# Mutating a nanobody against RNase H

The target is RNase H from Lactobacillales: MIRLYVDASTKGNPGPCGVGIVILKDQEQLQISQPLVHNYTNHEAEFIALITGLNILLEHHWENEWVSIHSDSKIVVQSIEKQYTKKPEFQKLLKGALQQLQKFPLHSLTWIPEKQNQGADHLARQALQKRLKE

The starting nanobody, numbered sequentially along its chain, is: QVQLVESGGGLVQAGGSLRLSCAASGYTSSINSMGWYRQAPGKERELVAGIMLSSGNTYYADSVKGRFTISRDNAKNTVYLQMNSLKPEDTAVYYCAAYVKSPNPVLYWGQGTQVTVSS

Predicted structure:
Amino acid sequence: MIRLYVDASTKGNPGPCGVGIVILKDQEQLQISQPLVHNYTNHEAEFIALITGLNILLEHHWENEWVSIHSDSKIVVQSIEKQYTKKPEFQKLLKGALQQLQKFPLHSLTWIPEKQNQGADHLARQALQKRLKE
Amino acid sequence: QVQLVESGGGLVQAGGSLRLSCAASGYTSSINSMGWYRQAPGKERELVAGIMLSSGNTYYADSVKGRFTISRDNAKNTVYLQMNSLKPEDTAVYYCAAYVKSPNPVLYWGQGTQVTVSS
């Protein structure tokens, strides 16, 4: 079983962003702190964090695992569960996330409180600070 | 809590068939998905097949694709693995597993059933 934790950090809405990702597989842990090139809203950045996490799992060829995915974004979790969003700005990102999720036949997506996502949150804030220094 | 009991293992000649069963009991309404792992001597446990209970989506390892079929009897909280065209390489202990979705996700395991495929 793989556990994936994703988070994003933004300055402004929209503004500069970073994403943070924690992957737990067996006794191994991967930590990713990735600045984003473009500016996004906070909700857009949370979708991008999820897509980024899923792409990293695909790069490792881990789609053949039971994958437990965790986000503290209610909008991301609810939009994916419903496979729908009213907001045009999220529709492309939602479609992209759903397309990637189809490659993981055994997965679940769970909302968690921010206090349970501190590892990914720290990496996202670290990524944002890197972006702000450029 | 969830308990899993496997049955249907045994000795079979290469090219033969077996059907494994896994009966779930306890808080079965909390189960998100069920599947089968196997472990051959000296090897790591590998995921063989799984089924998402809400969607019916299935997964098969490449080594068993086209030969094994996972199915579910919703009324009995039971999952089956139909194993056709068995090979000596399929020899392993087969474990049923149930995944419970939560902020702290849990895999429940059965005790395992031996499958031996003779040449």

Every structure and outcome here is a computed prediction, and none has been confirmed by experiment.

## Asn57 to Ser and Leu107 to Phe

What happens when the nanobody's Asn57 in CDR2 becomes Ser and Leu107 in CDR3 becomes Phe? The candidate is predicted to bind far worse than the starting design, which serves as the reference.

Asn57 only grazes target Pro105, while Leu107 rests against target Met1 and Trp66. A rigid phenyl ring may not fit where leucine does, but the candidate cannot be placed reliably on the target, so the cause is uncertain.

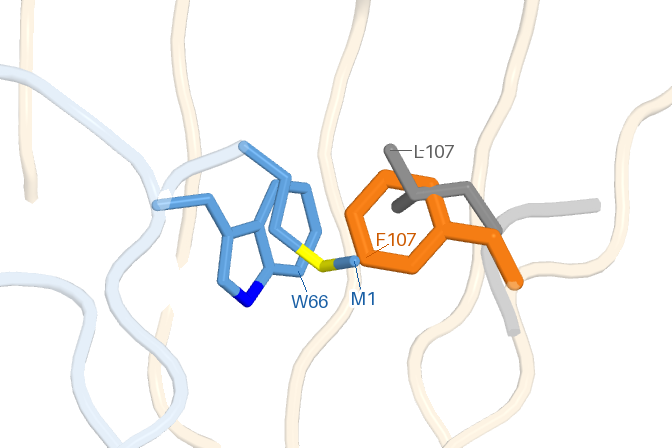
Leu107 to Phe beside target Met1 and Trp66, with the old side chain gray, the new one orange and target residues blue. Here and below, any dashes link polar atoms that lie close in one sampled model; the text counts only contacts that most of the models share.

## Tyr59 to Asn and Pro103 to Asn

How does asparagine fare in place of both Tyr59 in CDR2 and Pro103 in CDR3? The pair is expected to hurt badly.

Tyr59 lies against target Asn64, Pro105 and Leu106, and Pro103 skims target His70, Thr110, Ile112 and Gln116. No dependable complex emerges for the candidate. Losing a broad aromatic surface, loosening the loop, or both could be responsible.

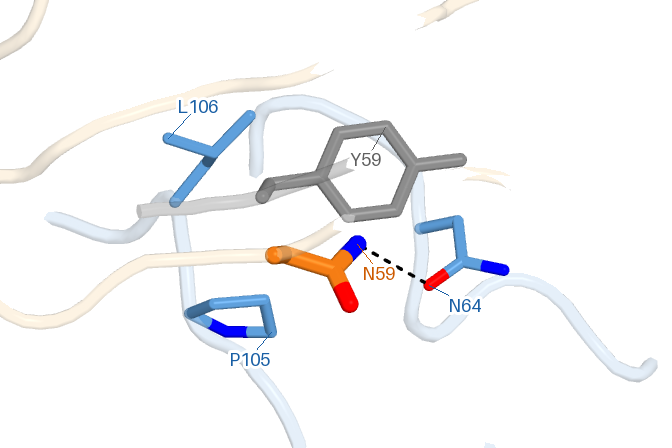
Tyr59 to Asn with target Asn64, Pro105 and Leu106.

## Gly50 to Val and Tyr59 to Phe

What about two CDR2 mutations, Gly50 to Val and Tyr59 to Phe? Predicted binding is much worse.

Gly50 just reaches target Leu106, and a branched side chain might crowd that spot. Phenylalanine keeps the ring of Tyr59 but drops its hydroxyl. With no trustworthy binding geometry, the two effects cannot be separated.

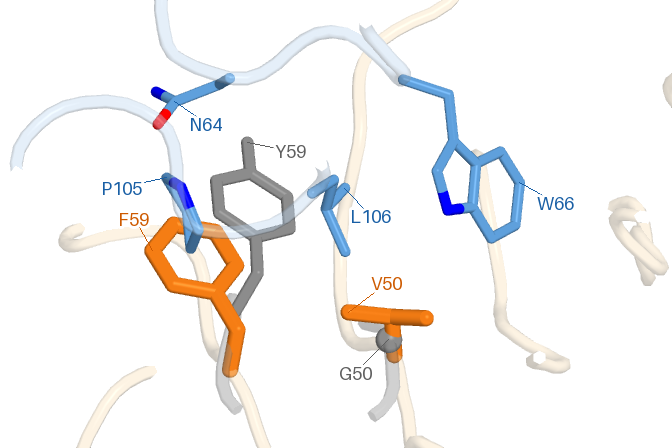
Tyr59 to Phe and Gly50 to Val with target Asn64, Trp66, Pro105 and Leu106.

## Ser33 to Asn and Ala97 to Val

What comes of enlarging Ser33 to Asn in CDR1 and Ala97 to Val in CDR3? This is expected to hurt severely.

Both small residues sit against target Trp66, and Ser33 also hydrogen bonds to it. The candidate has no convincing placement, plausibly because larger side chains take up room the tryptophan needs.

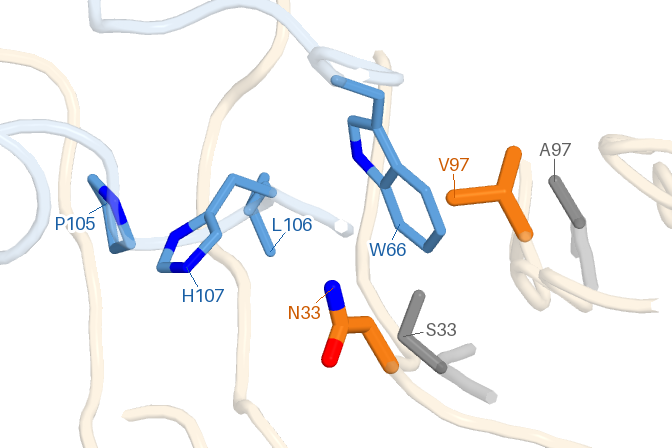
Ser33 to Asn and Ala97 to Val with target Trp66, Pro105, Leu106 and His107.

## Met52 to Tyr, Ser102 to Gly and Asn104 to Asp

What does Met52 to Tyr in CDR2 do alongside Ser102 to Gly and Asn104 to Asp in CDR3? Predicted binding is about the same, so the reference stays.

Met52 touches target Leu106. Tyr52 keeps that contact, adds target Pro105 and hydrogen bonds to the backbone of target Pro105 and His107. Position 102 only brushes the target before and after, and position 104 makes no lasting contact. The contacts do not explain why the new bonds bring no net gain.

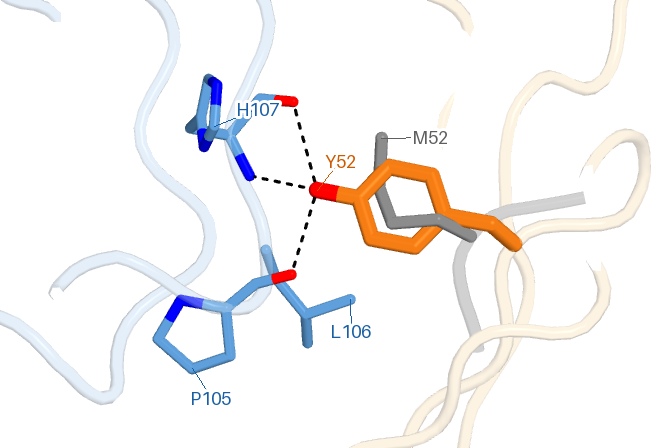
Met52 to Tyr with target Pro105, Leu106 and His107.

## Ser102 to Gly and Pro103 to Val

What if Ser102 to Gly is paired with Pro103 to Val next door? The candidate is predicted to bind better and becomes the reference, carrying both mutations forward.

The old residues make only glancing contacts. Now the backbone of Gly102 hydrogen bonds to target His70, and Val103 settles against target Ile112, a natural hydrophobic pairing. Binder Ser33 loses its close fit to target Trp66. A more flexible loop may reach the surface more easily, though neither mutation can take sole credit.

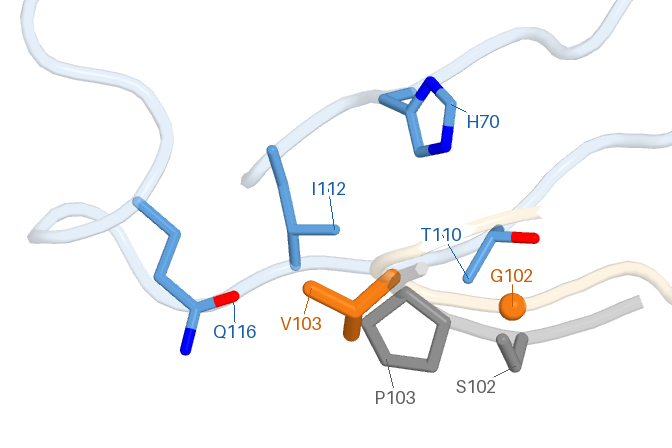
Pro103 to Val and Ser102 to Gly with target His70, Thr110, Ile112 and Gln116.

## Met34 to Asp, Gly50 to Trp and Tyr99 to Leu

How does the nanobody respond to one mutation per CDR: Met34 to Asp, Gly50 to Trp and Tyr99 to Leu? It is predicted to bind far worse.

Tyr99 contacts target Met1, Trp66 and Ser108 and hydrogen bonds to target Ser68 and Ser108. Leu99 keeps only Trp66, and Asp34 loses methionine's faint touch on that residue. Trp50 meets target Trp66 and Leu106, but binder Met52 and Tyr59 both lose Leu106, suggesting that the big ring displaces its neighbors. New contacts elsewhere, with target His107 and Arg3, do not compensate.

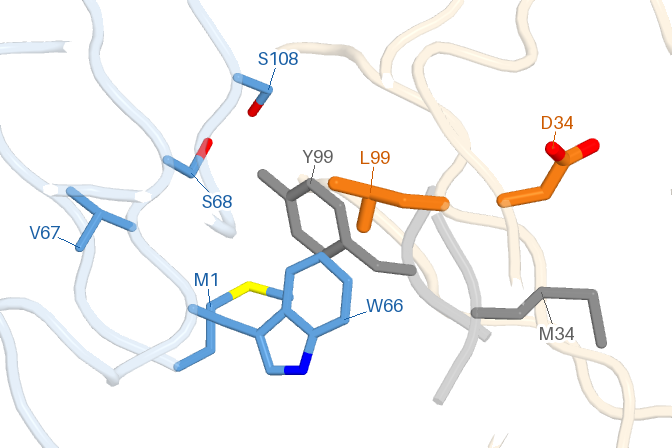
Tyr99 to Leu and Met34 to Asp with target Met1, Trp66, Val67, Ser68 and Ser108.

## Gly50 to Gln and Tyr99 to Phe

Where do Gly50 to Gln and Tyr99 to Phe lead? Together they are expected to hurt greatly.

The modelled complex is too uncertain to read. Phenylalanine cannot make tyrosine's hydrogen bonds to the target serines, and glutamine adds polar bulk near target Leu106. Val, Trp and Gln at position 50 all accompany large losses, which suggests tight space, although none is tested alone.

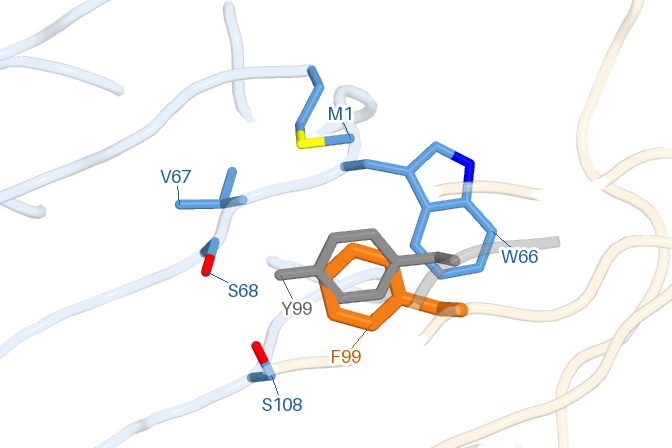
Tyr99 to Phe with target Met1, Trp66, Val67, Ser68 and Ser108.

## Tyr59 to Pro and Tyr99 to Ser

What is the effect of changing Tyr59 to Pro and Tyr99 to Ser? The candidate is predicted to bind worse.

Pro59 retains target Pro105 and Leu106 but loses Asn64. Ser99 touches only target Trp66, giving up Met1 and the bonds to the serines. Binder Ser33 regains its fit against Trp66, but the smaller side chains probably cover too little of the target.

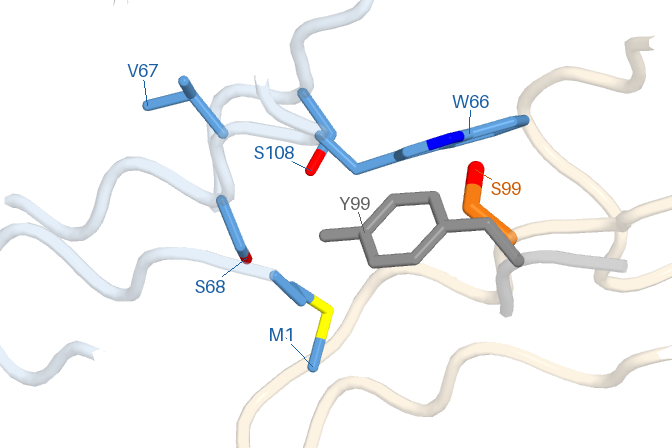
Tyr99 to Ser with target Met1, Trp66, Val67, Ser68 and Ser108.

## Gly102 to Tyr and Val103 to His

How do rings behave in CDR3, with Gly102 to Tyr and Val103 to His? They are expected to hurt a great deal.

The backbone bond to target His70 and the contact with target Ile112 disappear, and neither new residue finds a stable partner. Binder Pro105 also loses target Met1. This stretch of loop seems to need compact residues to lie close to the surface.

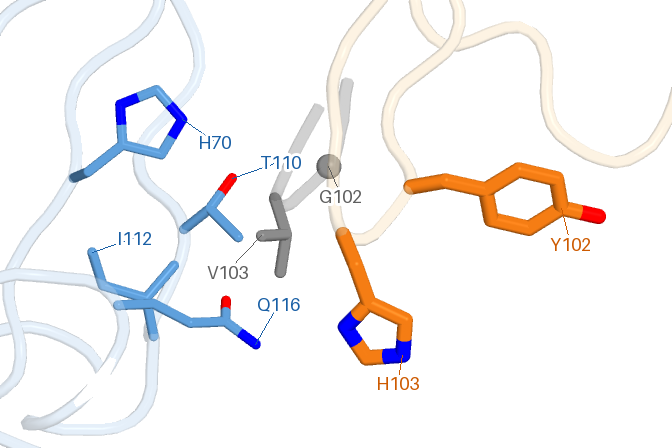
Val103 to His and Gly102 to Tyr with target His70, Thr110, Ile112 and Gln116.

## Gly35 to Met, Lys101 to Arg and Val103 to Pro

What follows from Gly35 to Met in CDR1, plus Lys101 to Arg and Val103 to Pro in CDR3? Much worse binding is predicted.

In the reference, Gly35 grazes target Trp66, Lys101 leans on target Ser108 and Val103 meets target Ile112. Methionine could crowd the tryptophan and proline could stiffen the loop, but the candidate yields no reliable arrangement to check.

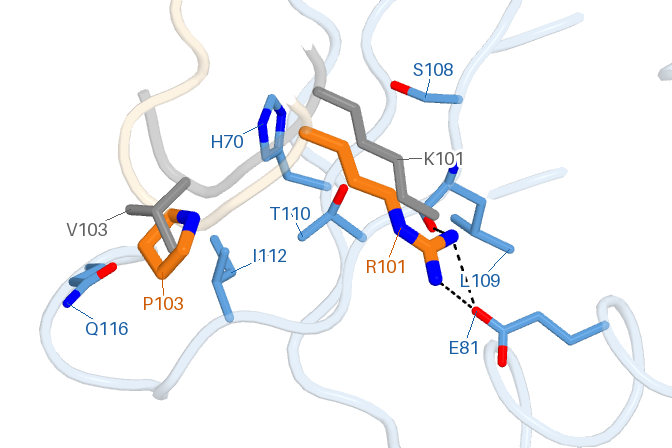
Lys101 to Arg and Val103 to Pro with target His70, Glu81, Ser108, Thr110 and Ile112 among the residues drawn.

## Ala97 to Lys and Pro105 to Leu

What if the binder's Ala97 becomes Lys and its Pro105 becomes Leu, both in CDR3? This candidate is predicted to bind far worse.

Ala97 abuts target Trp66. Binder Pro105 nestles among target Met1, Arg3, Ser68 and His70, and its backbone hydrogen bonds to Arg3. The candidate's position is unresolved, but a long charged chain beside the tryptophan and a reshaped loop are both plausible causes.

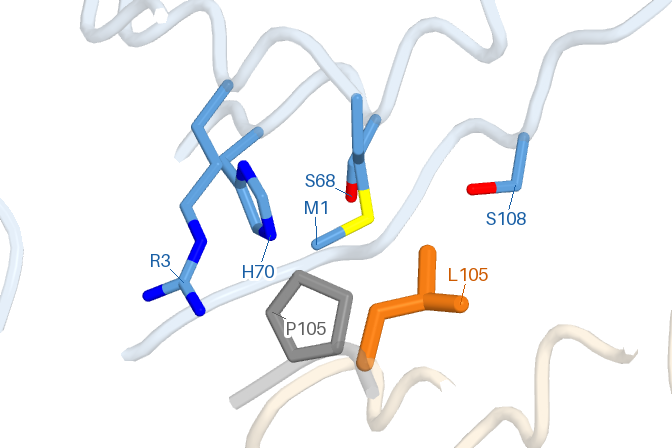
Binder Pro105 to Leu, overlaid on the reference pose, with target Met1, Arg3, Ser68, His70 and Ser108.

## Asn32 to Pro and Tyr99 to Asn

How do Asn32 to Pro in CDR1 and Tyr99 to Asn work out? They are expected to hurt.

Pro32 sits more firmly against target Ser108 than Asn32 does. Asn99 keeps target Trp66 and a hydrogen bond to Ser108 but loses Met1 and Ser68. Among other shifts, binder Lys101 leaves Ser108 for a salt bridge with target Glu81, and binder Pro105 loses its bond to target Arg3. Polar contacts appear to be a poor substitute for the ring at 99.

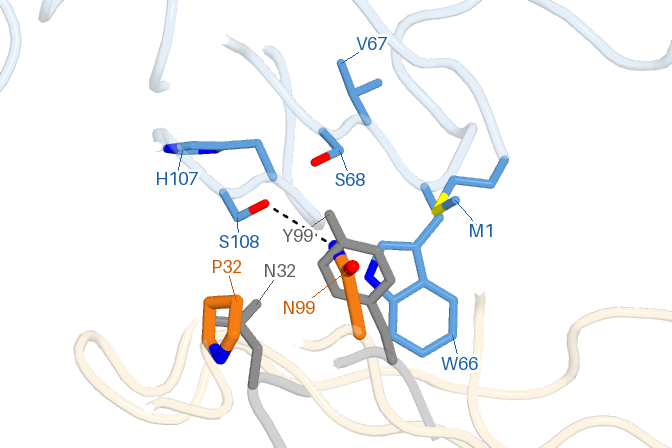
Tyr99 to Asn and Asn32 to Pro with target Met1, Trp66, Val67, Ser68, His107 and Ser108.

## Thr58 to Ile and Tyr59 to Asn

What do the adjacent CDR2 mutations Thr58 to Ile and Tyr59 to Asn produce? Predicted binding gets worse.

Position 58 brushes target Pro105 either way, and Asn59 still reaches target Asn64, Pro105 and Leu106. The contacts therefore leave the loss unexplained, though asparagine offers these partners less surface than tyrosine does.

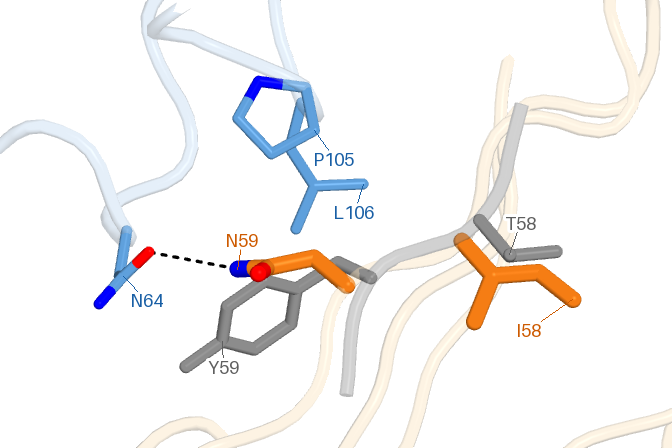
Tyr59 to Asn and Thr58 to Ile with target Asn64, Pro105 and Leu106.

## Thr28 to Val and Tyr99 to Phe

What happens when Tyr99 to Phe comes with Thr28 to Val in CDR1? The pair is expected to help, and both mutations enter the reference.

Neither residue at 28 has a lasting target contact. Phe99 lies against target Met1, Trp66 and Ser68 without tyrosine's hydrogen bonds. Since the Leu, Ser and Asn candidates all fall short, the ring seems to matter more than the hydroxyl, though Val28 may contribute indirectly. The earlier loss with Phe99 now points toward its companion, Gln50.

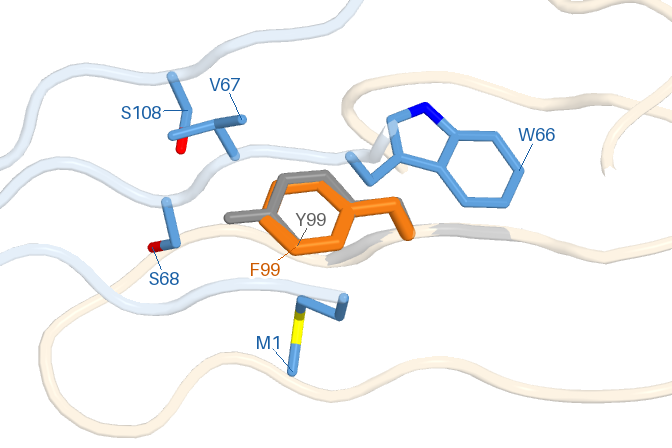
Tyr99 to Phe beside target Met1, Trp66, Val67, Ser68 and Ser108.

## Asn32 to Gln, Met52 to Tyr and Lys101 to Pro

How do Asn32 to Gln, Met52 to Tyr and Lys101 to Pro combine? The candidate is predicted to bind better and takes over as the reference.

The longer Gln32 hydrogen bonds to the backbone of target His107. Tyr52 again bonds to the backbone of target Pro105 and His107 while covering Pro105 and Leu106. Pro101 has less contact with target Ser108 than lysine but may steady the loop. In the framework, Tyr37 gains a hydrogen bond to target Glu65, and Leu47 gains contact with target Glu65 and Trp66. Tyr52 makes the same bonds in an earlier, neutral candidate, so the benefit may depend on the combination.

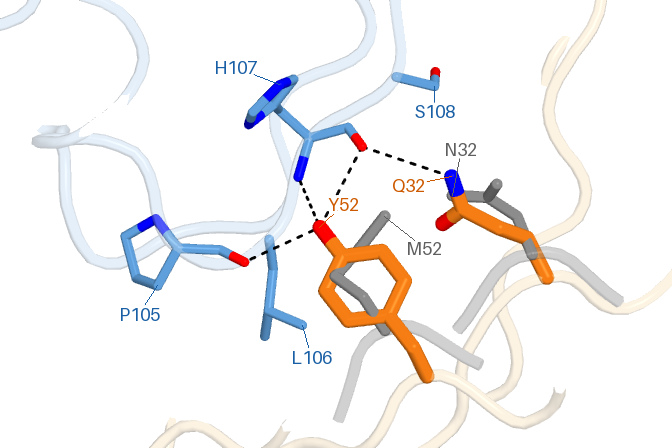
Met52 to Tyr and Asn32 to Gln with target Pro105, Leu106, His107 and Ser108.

## Pro101 to Lys and Val103 to Pro

What does restoring two starting residues, Pro101 to Lys and Val103 to Pro, do? It is expected to hurt heavily, and the reference stands.

The local contacts do not explain this: Lys101 rests on target Ser108, and Pro103 on target Thr110 and Ile112. Farther away, however, binder Gln32 loses its bond to target His107, and binder Tyr37 and Leu47 lose target Glu65. Proline placement in CDR3 may thus affect how the whole nanobody sits.

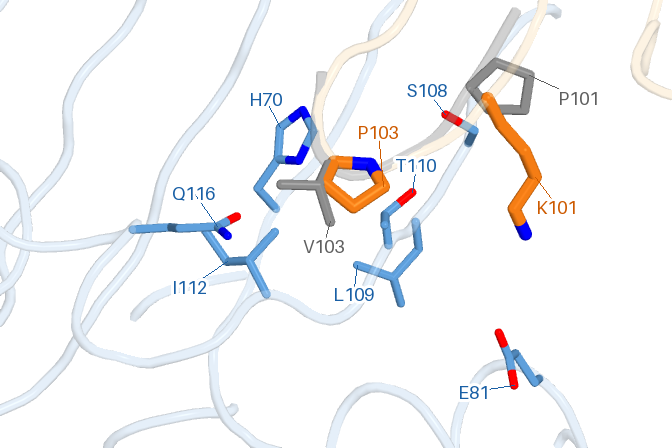
Val103 to Pro and Pro101 to Lys with target His70, Glu81, Ser108, Thr110 and Ile112 among the residues drawn.

## What this target wants from a binder

The best design is predicted to bind far better than the start, with a confidently modelled interface. It carries Thr28 to Val, Asn32 to Gln, Met52 to Tyr, Tyr99 to Phe, Lys101 to Pro, Ser102 to Gly and Pro103 to Val.

Its sequence is: QVQLVESGGGLVQAGGSLRLSCAASGYVSSIQSMGWYRQAPGKERELVAGIYLSSGNTYYADSVKGRFTISRDNAKNTVYLQMNSLKPEDTAVYYCAAFVPGVNPVLYWGQGTQVTVSS

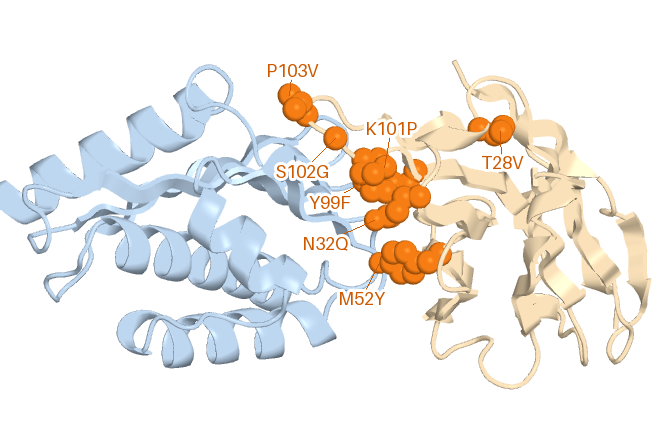
The final complex, with the target pale blue, the binder pale orange and side chains that differ from the start as orange spheres.

The predictions favor a binder that surrounds target Trp66. Small Ser33 and Ala97 leave it room, while Tyr37, Leu47, Leu107 and an aromatic ring at 99 enclose it. Nearby, binder Tyr52 and Tyr59 cover target Pro105 and Leu106, and Tyr52 and Gln32 hydrogen bond to the target backbone. In CDR3, the favored arrangement is Pro101, Gly102 and Val103, with the valine against target Ile112, followed by binder Pro105 among target Met1, Arg3, Ser68 and His70.

Because the mutations come in groups, lessons about single positions remain inferences. Within that limit, the predictions disfavor added bulk at binder positions 33, 35, 50 and 97, nonaromatic residues at 59 and 99, aromatic rings at 102 and 103, and replacing binder Pro105 with Leu or Leu107 with Phe.